A minibinder against a CopG family transcriptional regulator

The binder covers a helical face of a CopG family transcriptional regulator and the loop that leads away from it. Leucines, an alanine and a tyrosine form a nonpolar patch on this face, with acidic side chains on either side.

Target sequence: MSASDDPRRVHFQSPEYLVDRLDAIAELFDTDRTDLLVEAIREYIEDTADSETFQELVATKYYDDQLEFETVKQLVGAETAQRLRLLKADLEDEPLDLAAPDDVDVYDGDATTGDTTTDDER

Starting binder, 73 residues: SKKEEEEEEDDDDFELPDDMLEKLRKYVESGNPRAALFLAANYALRRAGSRSAIFKAKKAVKKLVAEYRAARQ

This is the structural model for those sequences.
Amino acid sequence: MSASDDPRRVHFQSPEYLVDRLDAIAELFDTDRTDLLVEAIREYIEDTADSETFQELVATKYYDDQLEFETVKQLVGAETAQRLRLLKADLEDEPLDLAAPDDVDVYDGDATTGDTTTDDER
Amino acid sequence: SKKEEEEEEDDDDFELPDDMLEKLRKYVESGNPRAALFLAANYALRRAGSRSAIFKAKKAVKKLVAEYRAARQ
């Protein structure tokens, strides 16, 4: 197995009473503090990934190149990350500055929306 | 339920909610219309999963871009 599958040490500070309670629970379940923490971390991550707001944030940051594909996989899972990657590639060729005159009905009437534009002294 | 999840076929069941349209408009106004396009298309993909819904979402964003640019000329 590669070293990437090895557990990584995680250290953080916690109020002592929480650690004491975790240890008591670990003793009750014949397990240890680390097992309980890993389970709690997994549950938090799974619940967070189900959030629509979280999914939209990840997608937006991925599109803006603020997240690498491998990070997106960690955040939303491999299947969703792949769909985002395919969608991004598809949309990069999408003509958007095609406010091209003849193809866009909204533009061809230049006198059109002047009502909004007449607020121009703002 | 919203129609966009039903059958999940292309067509008129899909609409962008008003709060999504407001988010998209803000992206366009801030100079990031491609992010708006992606957000809308991703929303359509997640909710309806059809090419028709994705096309409608893209079209809505392109209309917002056209309107924004016309207002600034």
């Amino acid at each position: 197995m590669s070293a990437s599958d090895d557990p990584r040490r995680v250290h953080f500070q916690s109020p002592e009473y929480l650690v004491d309670r975790l240890d008591a629970i670990a003793e009750l379940f014949d397990t240890d503090r680390t097992d309980l923490l890993v389970e709690a971390i997994r549950e938090y991550i799974e619940d967070t990934a189900d959030s629509e707001t979280f999914q939209e944030l990840v997608a937006t940051k991925y599109y803006d190149d603020q997240l690498e594909f491998e990070t997106v996989k960690q955040l939303v899972g491999a299947e969703t990350a792949q769909r985002l990657r395919l969608l991004k590639a598809d949309l990069e060729d999408e003509p958007l500055d095609l406010a091209a005159p003849d193809d866009v009905d909204v533009y061809d009437g230049d006198a059109t929306t002047g009502d909004t534009t007449t607020d121009d002294e703002r | 339920s919203k129609k966009e999840e039903e059958e999940e076929e292309d067509d008129d069941d899909f609409e962008l909610p008003d709060d999504m349209l407001e988010k998209l408009r803000k992206y366009v106004e801030s100079g990031n219309p491609r992010a708006a396009l992606f957000l809308a298309a991703n929303y359509a993909l997640r909710r309806a999963g059809s090419r028709s819904a994705i096309f409608k979402a893209k079209k809505a964003v392109k209309k917002l871009v056209a309107e924004y640019r016309a207002a600034r000329q």

At the outset, the binder's second helix sets F38 among target A59, Y63, L84, L87, K88 and L91. Around it, binder K23, R47, K58, K62 and R69 form salt bridges with the target's carboxylates. Nothing here is measured: every structure and outcome is a computed prediction. Each mutant is compared with the baseline, the best design up to that point.

1. The binder with R34L, A35Y and R69K is predicted to be a weaker hit than the baseline. Binder R34 lies against target Y63 and L96 and donates hydrogen bonds to the backbone of L91 and E94, which a leucine side chain cannot do. Binder A35 only grazes target Y63 and D64, while R69 pairs with target D97. The mutant has no reliable pose, so losing the R34 bonds is only a plausible cause. The swaps are dropped.

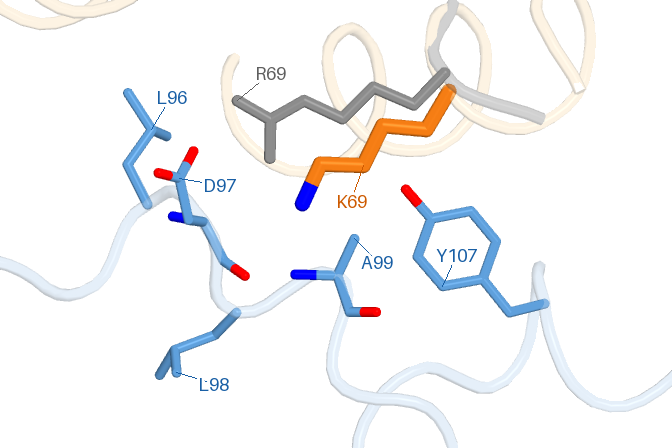
R69K overlaid on the earlier pose near target L96, D97, L98 and A99, with the old side chain gray, the new one orange and target residues blue. Each close-up shows one of several predicted models, with close polar atoms joined by dashes; the text goes by what most predictions agree on, which may be fewer bonds.

2. In the presence of D12E, R47K and A48K, modelled binding appears essentially unaffected. Lysine at binder position 47 keeps the salt bridge to target E52, suggesting that either positive side chain serves there. Positions 12 and 48 make no lasting contact before or after. The starting design remains the baseline.

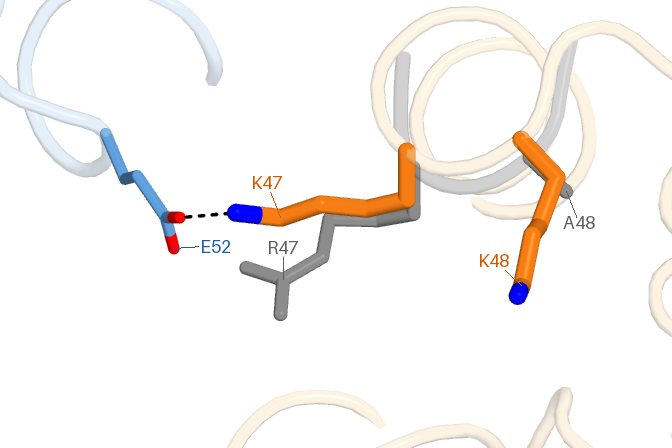
R47K and A48K, shown with target E52.

3. After N42F, the predicted affinity is higher. The binder's asparagine only brushes target A59, L84 and L87, whereas the phenyl ring rests against these and also reaches Q55 and T80. The pose shifts and binder R46 leaves target Q55, but burying more of the nonpolar patch probably outweighs that loss. N42F enters the baseline.

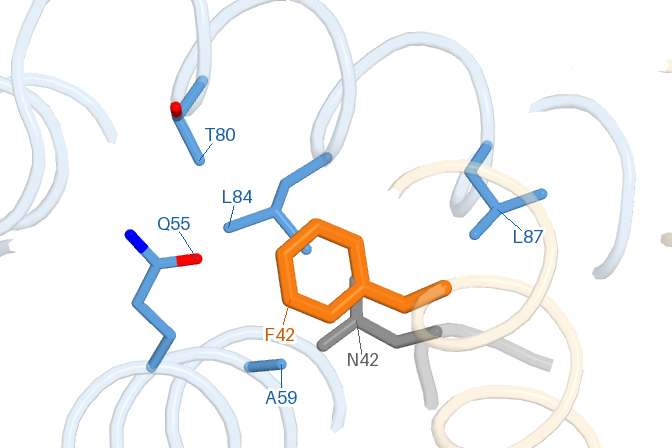
N42F among target Q55, A59, T80, L84 and L87.

4. The binder with A41M and K62Y is computed to be a far weaker hit. Binder A41, which meets target L87 in the starting design, may have no room to grow, and tyrosine cannot supply the charge that pairs K62 with target E94. The mutant cannot be placed with confidence, and either swap could be responsible. Neither is kept.

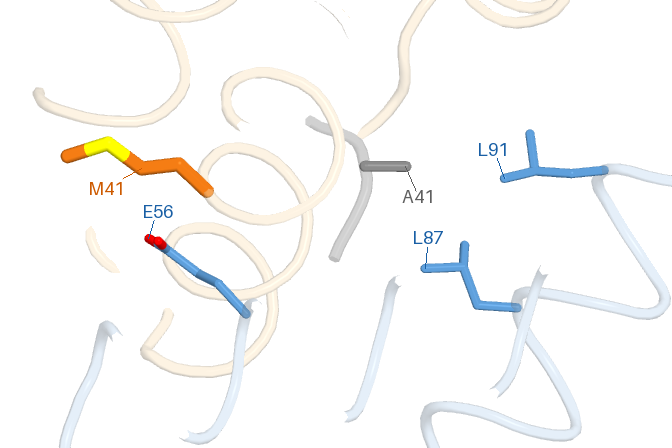
A41M overlaid on the earlier pose, with target E56, L87 and L91.

5. In the presence of Y27L, F42Q and K62R, predicted binding appears diminished. Binder L27 loses the tyrosine's contact with target T60, and Q42 retains target A59 and L84 but not Q55, T80 or L87. R62 preserves the bridge to target E94. Elsewhere, binder R46 regains target Q55 and R69 leaves target A99. Trading the ring for a polar amide is a likely cost, though it is not isolated. The baseline stands.

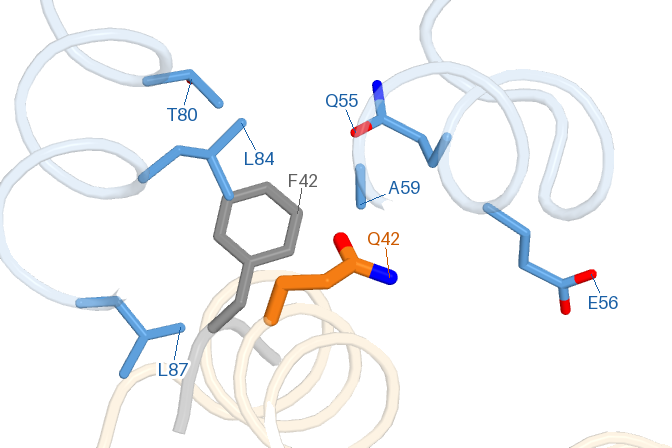
F42Q with target Q55, E56, A59, T80, L84 and L87.

6. After F42V, R47G and K58I, the expected affinity is far lower. These swaps remove the binder's ring at 42 along with the charges that tie R47 to target E52 and K58 to target D90 and E94. Glycine may also loosen the helix. No dependable pose emerges to help apportion the loss, and the mutant is set aside.

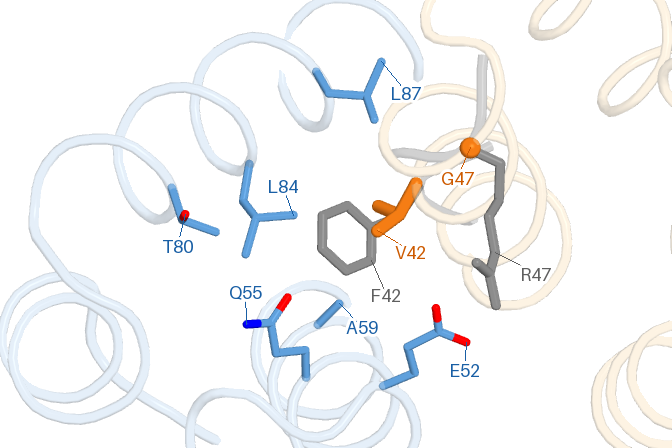
F42V and R47G with target E52, Q55, A59, T80, L84 and L87.

7. The binder with A66S is predicted to be a far weaker hit. A66, in the binder's third helix, has no persistent contact with the target, and the mutant has no trustworthy pose, so contacts do not explain the result. Serine is more polar and favors helices less than alanine, and might unsettle the binder's own fold. Alanine stays.

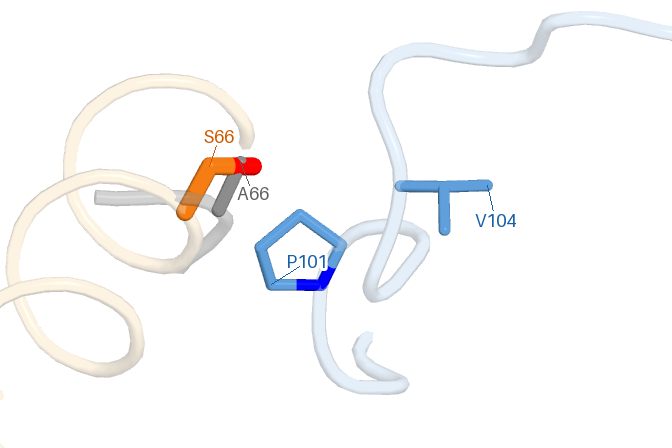
A66S, shown with target P101 and V104.

8. In the presence of F42I, computed binding appears greatly diminished. Binder F42 spans target Q55, A59, T80, L84 and L87, while the isoleucine mutant finds no convincing placement. This lone swap suggests that hydrophobicity is not enough: a shorter, β-branched side chain probably cannot match the reach and flat face of the ring. F42 is retained.

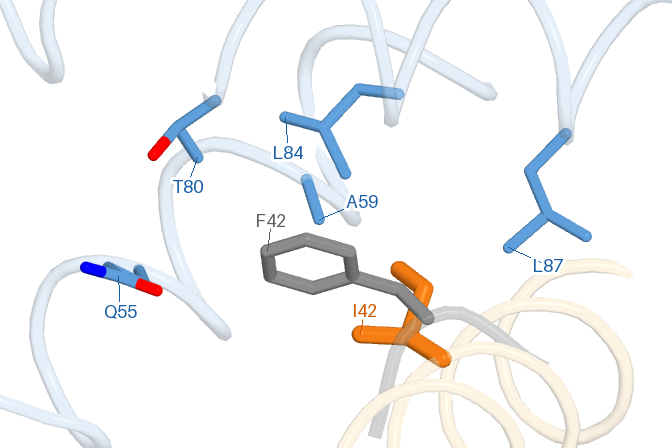
F42I among target Q55, A59, T80, L84 and L87.

9. After R34K, L39W and Y43N, the predicted affinity is far lower. Lysine keeps the charge of binder R34 but lacks the guanidinium group suited to bonding with the backbone of target L91 and E94. Tryptophan may crowd the spot where L39 meets target E56 and T60, while Y43 only skims target E52 and E56. Without a reliable pose the causes stay unresolved, and the baseline is unchanged.

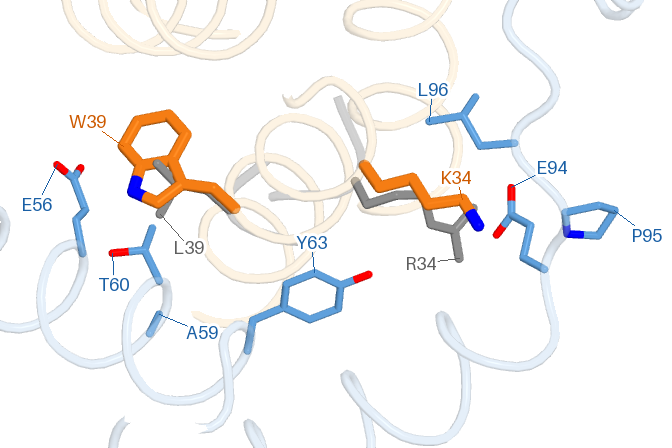
R34K and L39W overlaid on the earlier pose, with target E56, T60, Y63, E94 and L96.

10. The binder with M20K, A35K and K62R is modelled as a stronger hit. Where binder M20 simply touches target E56, K20 forms salt bridges with E52 and E56. K35 keeps the alanine's contact with target Y63 and adds a bridge to D64, and R62 still pairs with target E94. Nearby, binder L39 moves from target E56 to A59 and R46 regains target Q55, while Y27 and K58 lose some packing. The new charge pairs probably drive the gain, though no swap is tested alone. All three are carried forward.

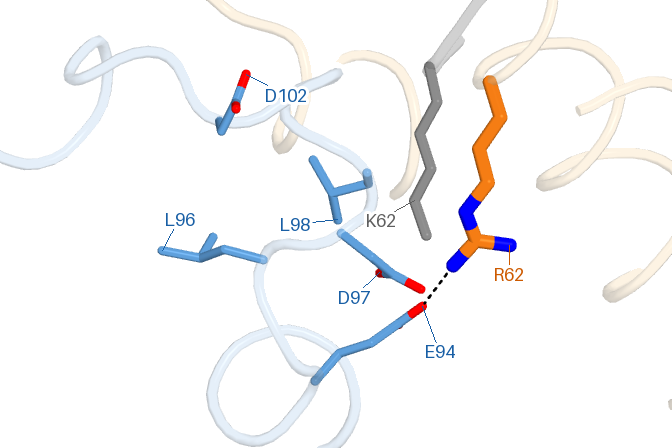
K62R beside target E94, L96, D97, L98 and D102.

11. In the presence of L39M and K59Q, predicted binding appears enhanced. Binder L39 touches target A59 and T60, whereas the more flexible methionine lies against E56 and A59. K59 has no regular partner, but Q59 rests on target A99 and hydrogen bonds to its backbone. The pose shifts, letting binder Y43 touch and hydrogen bond to target E56, and K58 settle against target E94. Either swap may contribute, and both join the baseline.

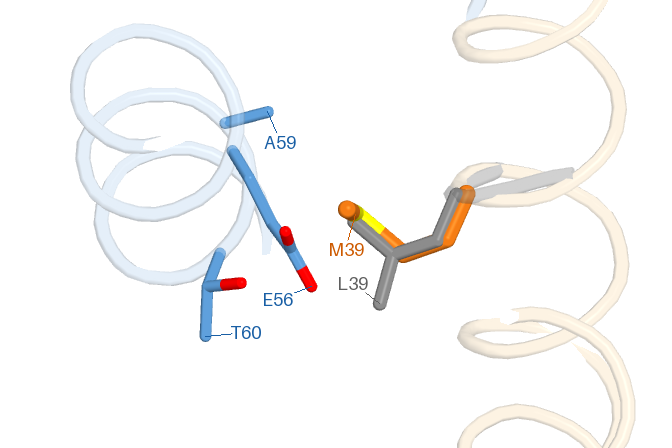
L39M with target E56, A59 and T60, the old binder overlaid on the new pose.

12. After K20V, L45V and F55I, the computed affinity is lower. Binder V20 gives up the bridges to target E52 and E56, V45 still meets target R83, and I55 loses only a faint touch on target A99. In the altered pose binder L37 gains target L98, but Y43 leaves target E56 and K58 no longer lies against target E94. The missing charge at 20 is a likely contributor. The swaps are discarded.

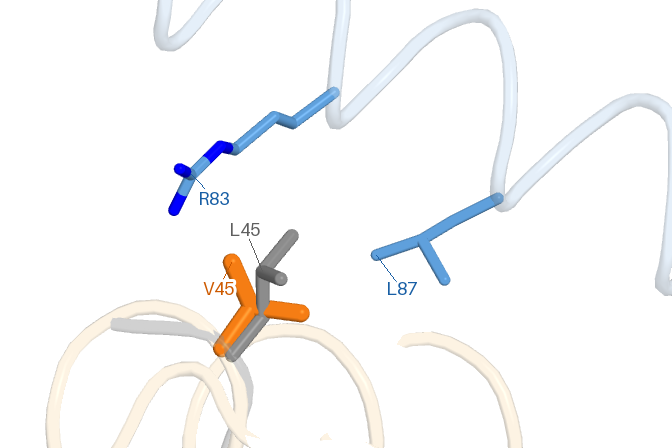
L45V with target R83 and L87, the old binder overlaid on the new pose.

13. The binder with Y43H and R46P is expected to be a far weaker hit. Binder H43 touches target E56 without the tyrosine's hydrogen bond. R46 lies along target E52 and bonds to Q55 and the D50 backbone; proline does none of this and probably distorts the helix. As the pose moves, binder R47 loses its bridge to target E52, K58 loses packing on target E94, and P33 slides from target L96 to L98. The baseline holds.

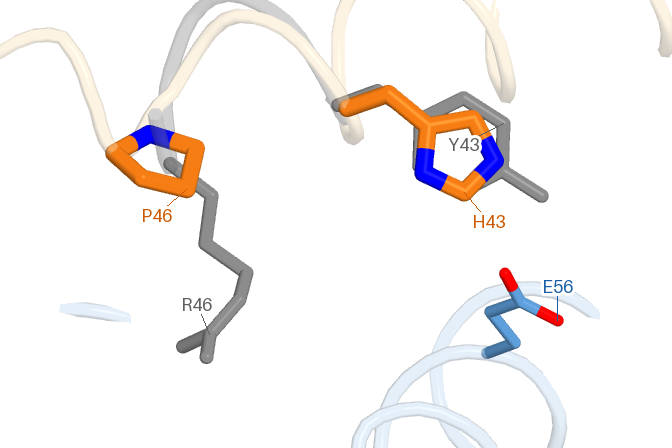
R46P and Y43H with target E56, the old binder overlaid on the new pose.

14. In the presence of R46L, modelled binding appears diminished. The binder shifts, and its leucine touches target Q55 but forfeits the contact with E52 and the hydrogen bonds to Q55 and the D50 backbone. Since leucine suits a helix well, the loss points to a role for arginine's long, charged side chain. R46 stays.

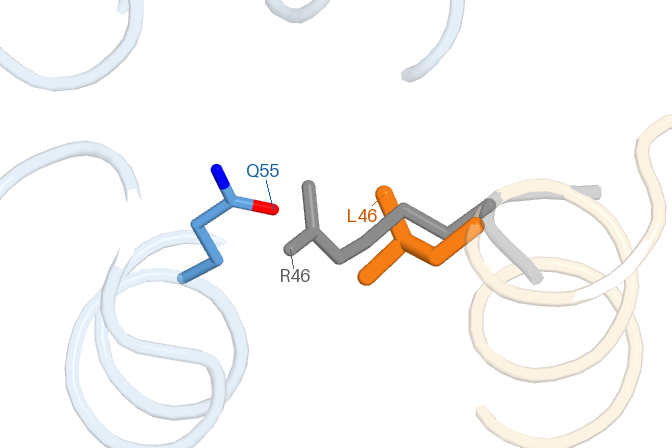
R46L with target Q55, the old binder overlaid on the new pose.

15. After F38W, the predicted affinity is far lower. Binder W38 keeps all the phenylalanine's partners, adds target Y62 and hydrogen bonds to the backbone of target A59. However, the pose changes and binder R47 loses its bridge to target E52. The local contacts do not explain so large a drop; the bulkier indole may seat the whole helix less well. F38 is retained.

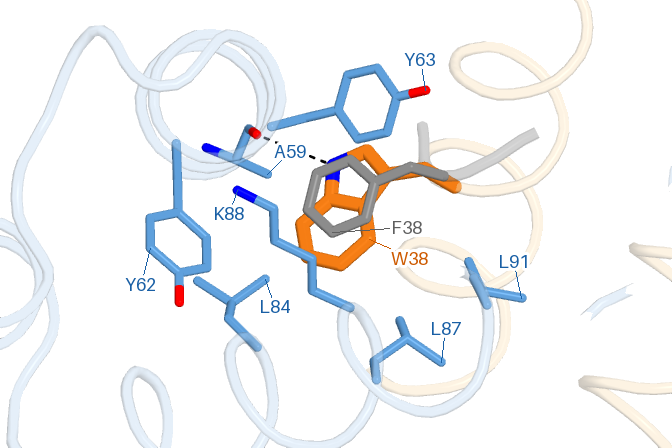
F38W among target A59, Y62, Y63, L84, L87, K88 and L91.

16. The binder with E5A is predicted to be a hit comparable to the baseline. Position 5 lies in the binder's acidic N-terminal loop, and neither side chain engages the target steadily, which fits the neutral result. The swap is not adopted.

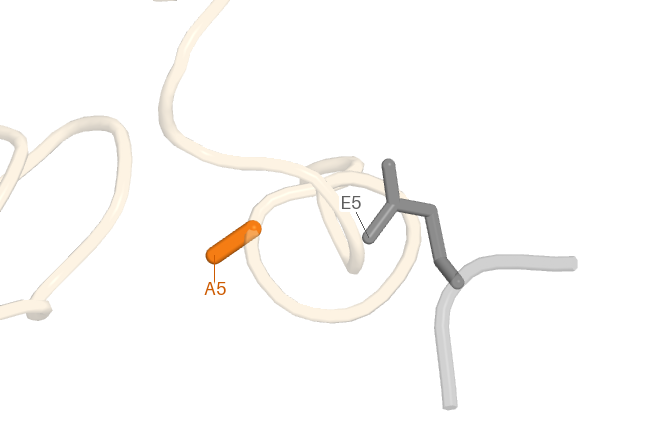
E5A, the old binder overlaid on the new pose, with no target residue near enough to draw.

17. In the presence of E9A, L37I and F42M, computed binding appears greatly diminished. Binder position 9 has no stable contact either way, and position 37 trades target E94 for L91. M42 keeps target Q55, A59 and L84 but misses T80 and L87. The shifted binder gains packing through P33 and R34, yet Y43 leaves target E56 and R46 loses its hydrogen bond to target Q55. Loss of the ring is a plausible cause, consistent with the other swaps at 42, although I37 may share in it. None is kept.

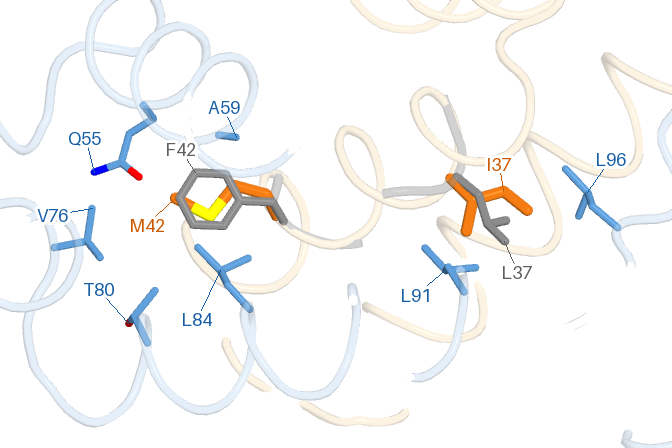
F42M and L37I with target Q55, A59, T80, L84 and L91, the old binder overlaid on the new pose.

The best design overall is mutant 11, which carries M20K, A35K, L39M, N42F, K59Q and K62R. It is predicted to bind far better than the starting design, and its interface is modelled with confidence.

Final binder: SKKEEEEEEDDDDFELPDDKLEKLRKYVESGNPRKALFMAAFYALRRAGSRSAIFKAKQAVRKLVAEYRAARQ

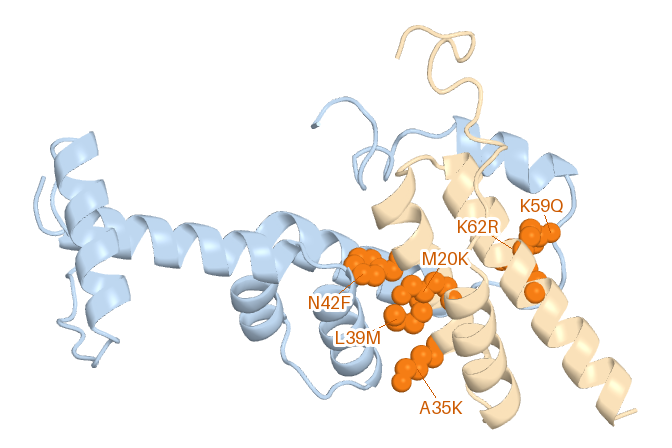
The final complex, with the target pale blue, the binder pale orange and side chains that differ from the start as orange spheres.

Against this target, the predictions favor a helix that presents phenylalanines at binder positions 38 and 42 to the patch around target A59, L84 and L87. Shape seems to matter as much as hydrophobicity, since tryptophan at 38 and isoleucine at 42 are each very costly alone. Beside the rings, the best design has a flexible methionine at 39 and a small alanine at 41.

Around this core, the predictions favor positive charges and hydrogen bond donors. Binder K20, K23 and R47 meet target E52 and E56, with lysine apparently acceptable at 47. Binder K35 meets target D64, and binder K58, R62 and R69 follow the target loop at E94 and D97. Binder R34, R46 and Q59 bond to the target's backbone, and Y43 to target E56. They disfavor mutants that strip away these charges and donors, put proline or glycine in the contact helix, or place serine at 66, even though that position has no steady contact with the target.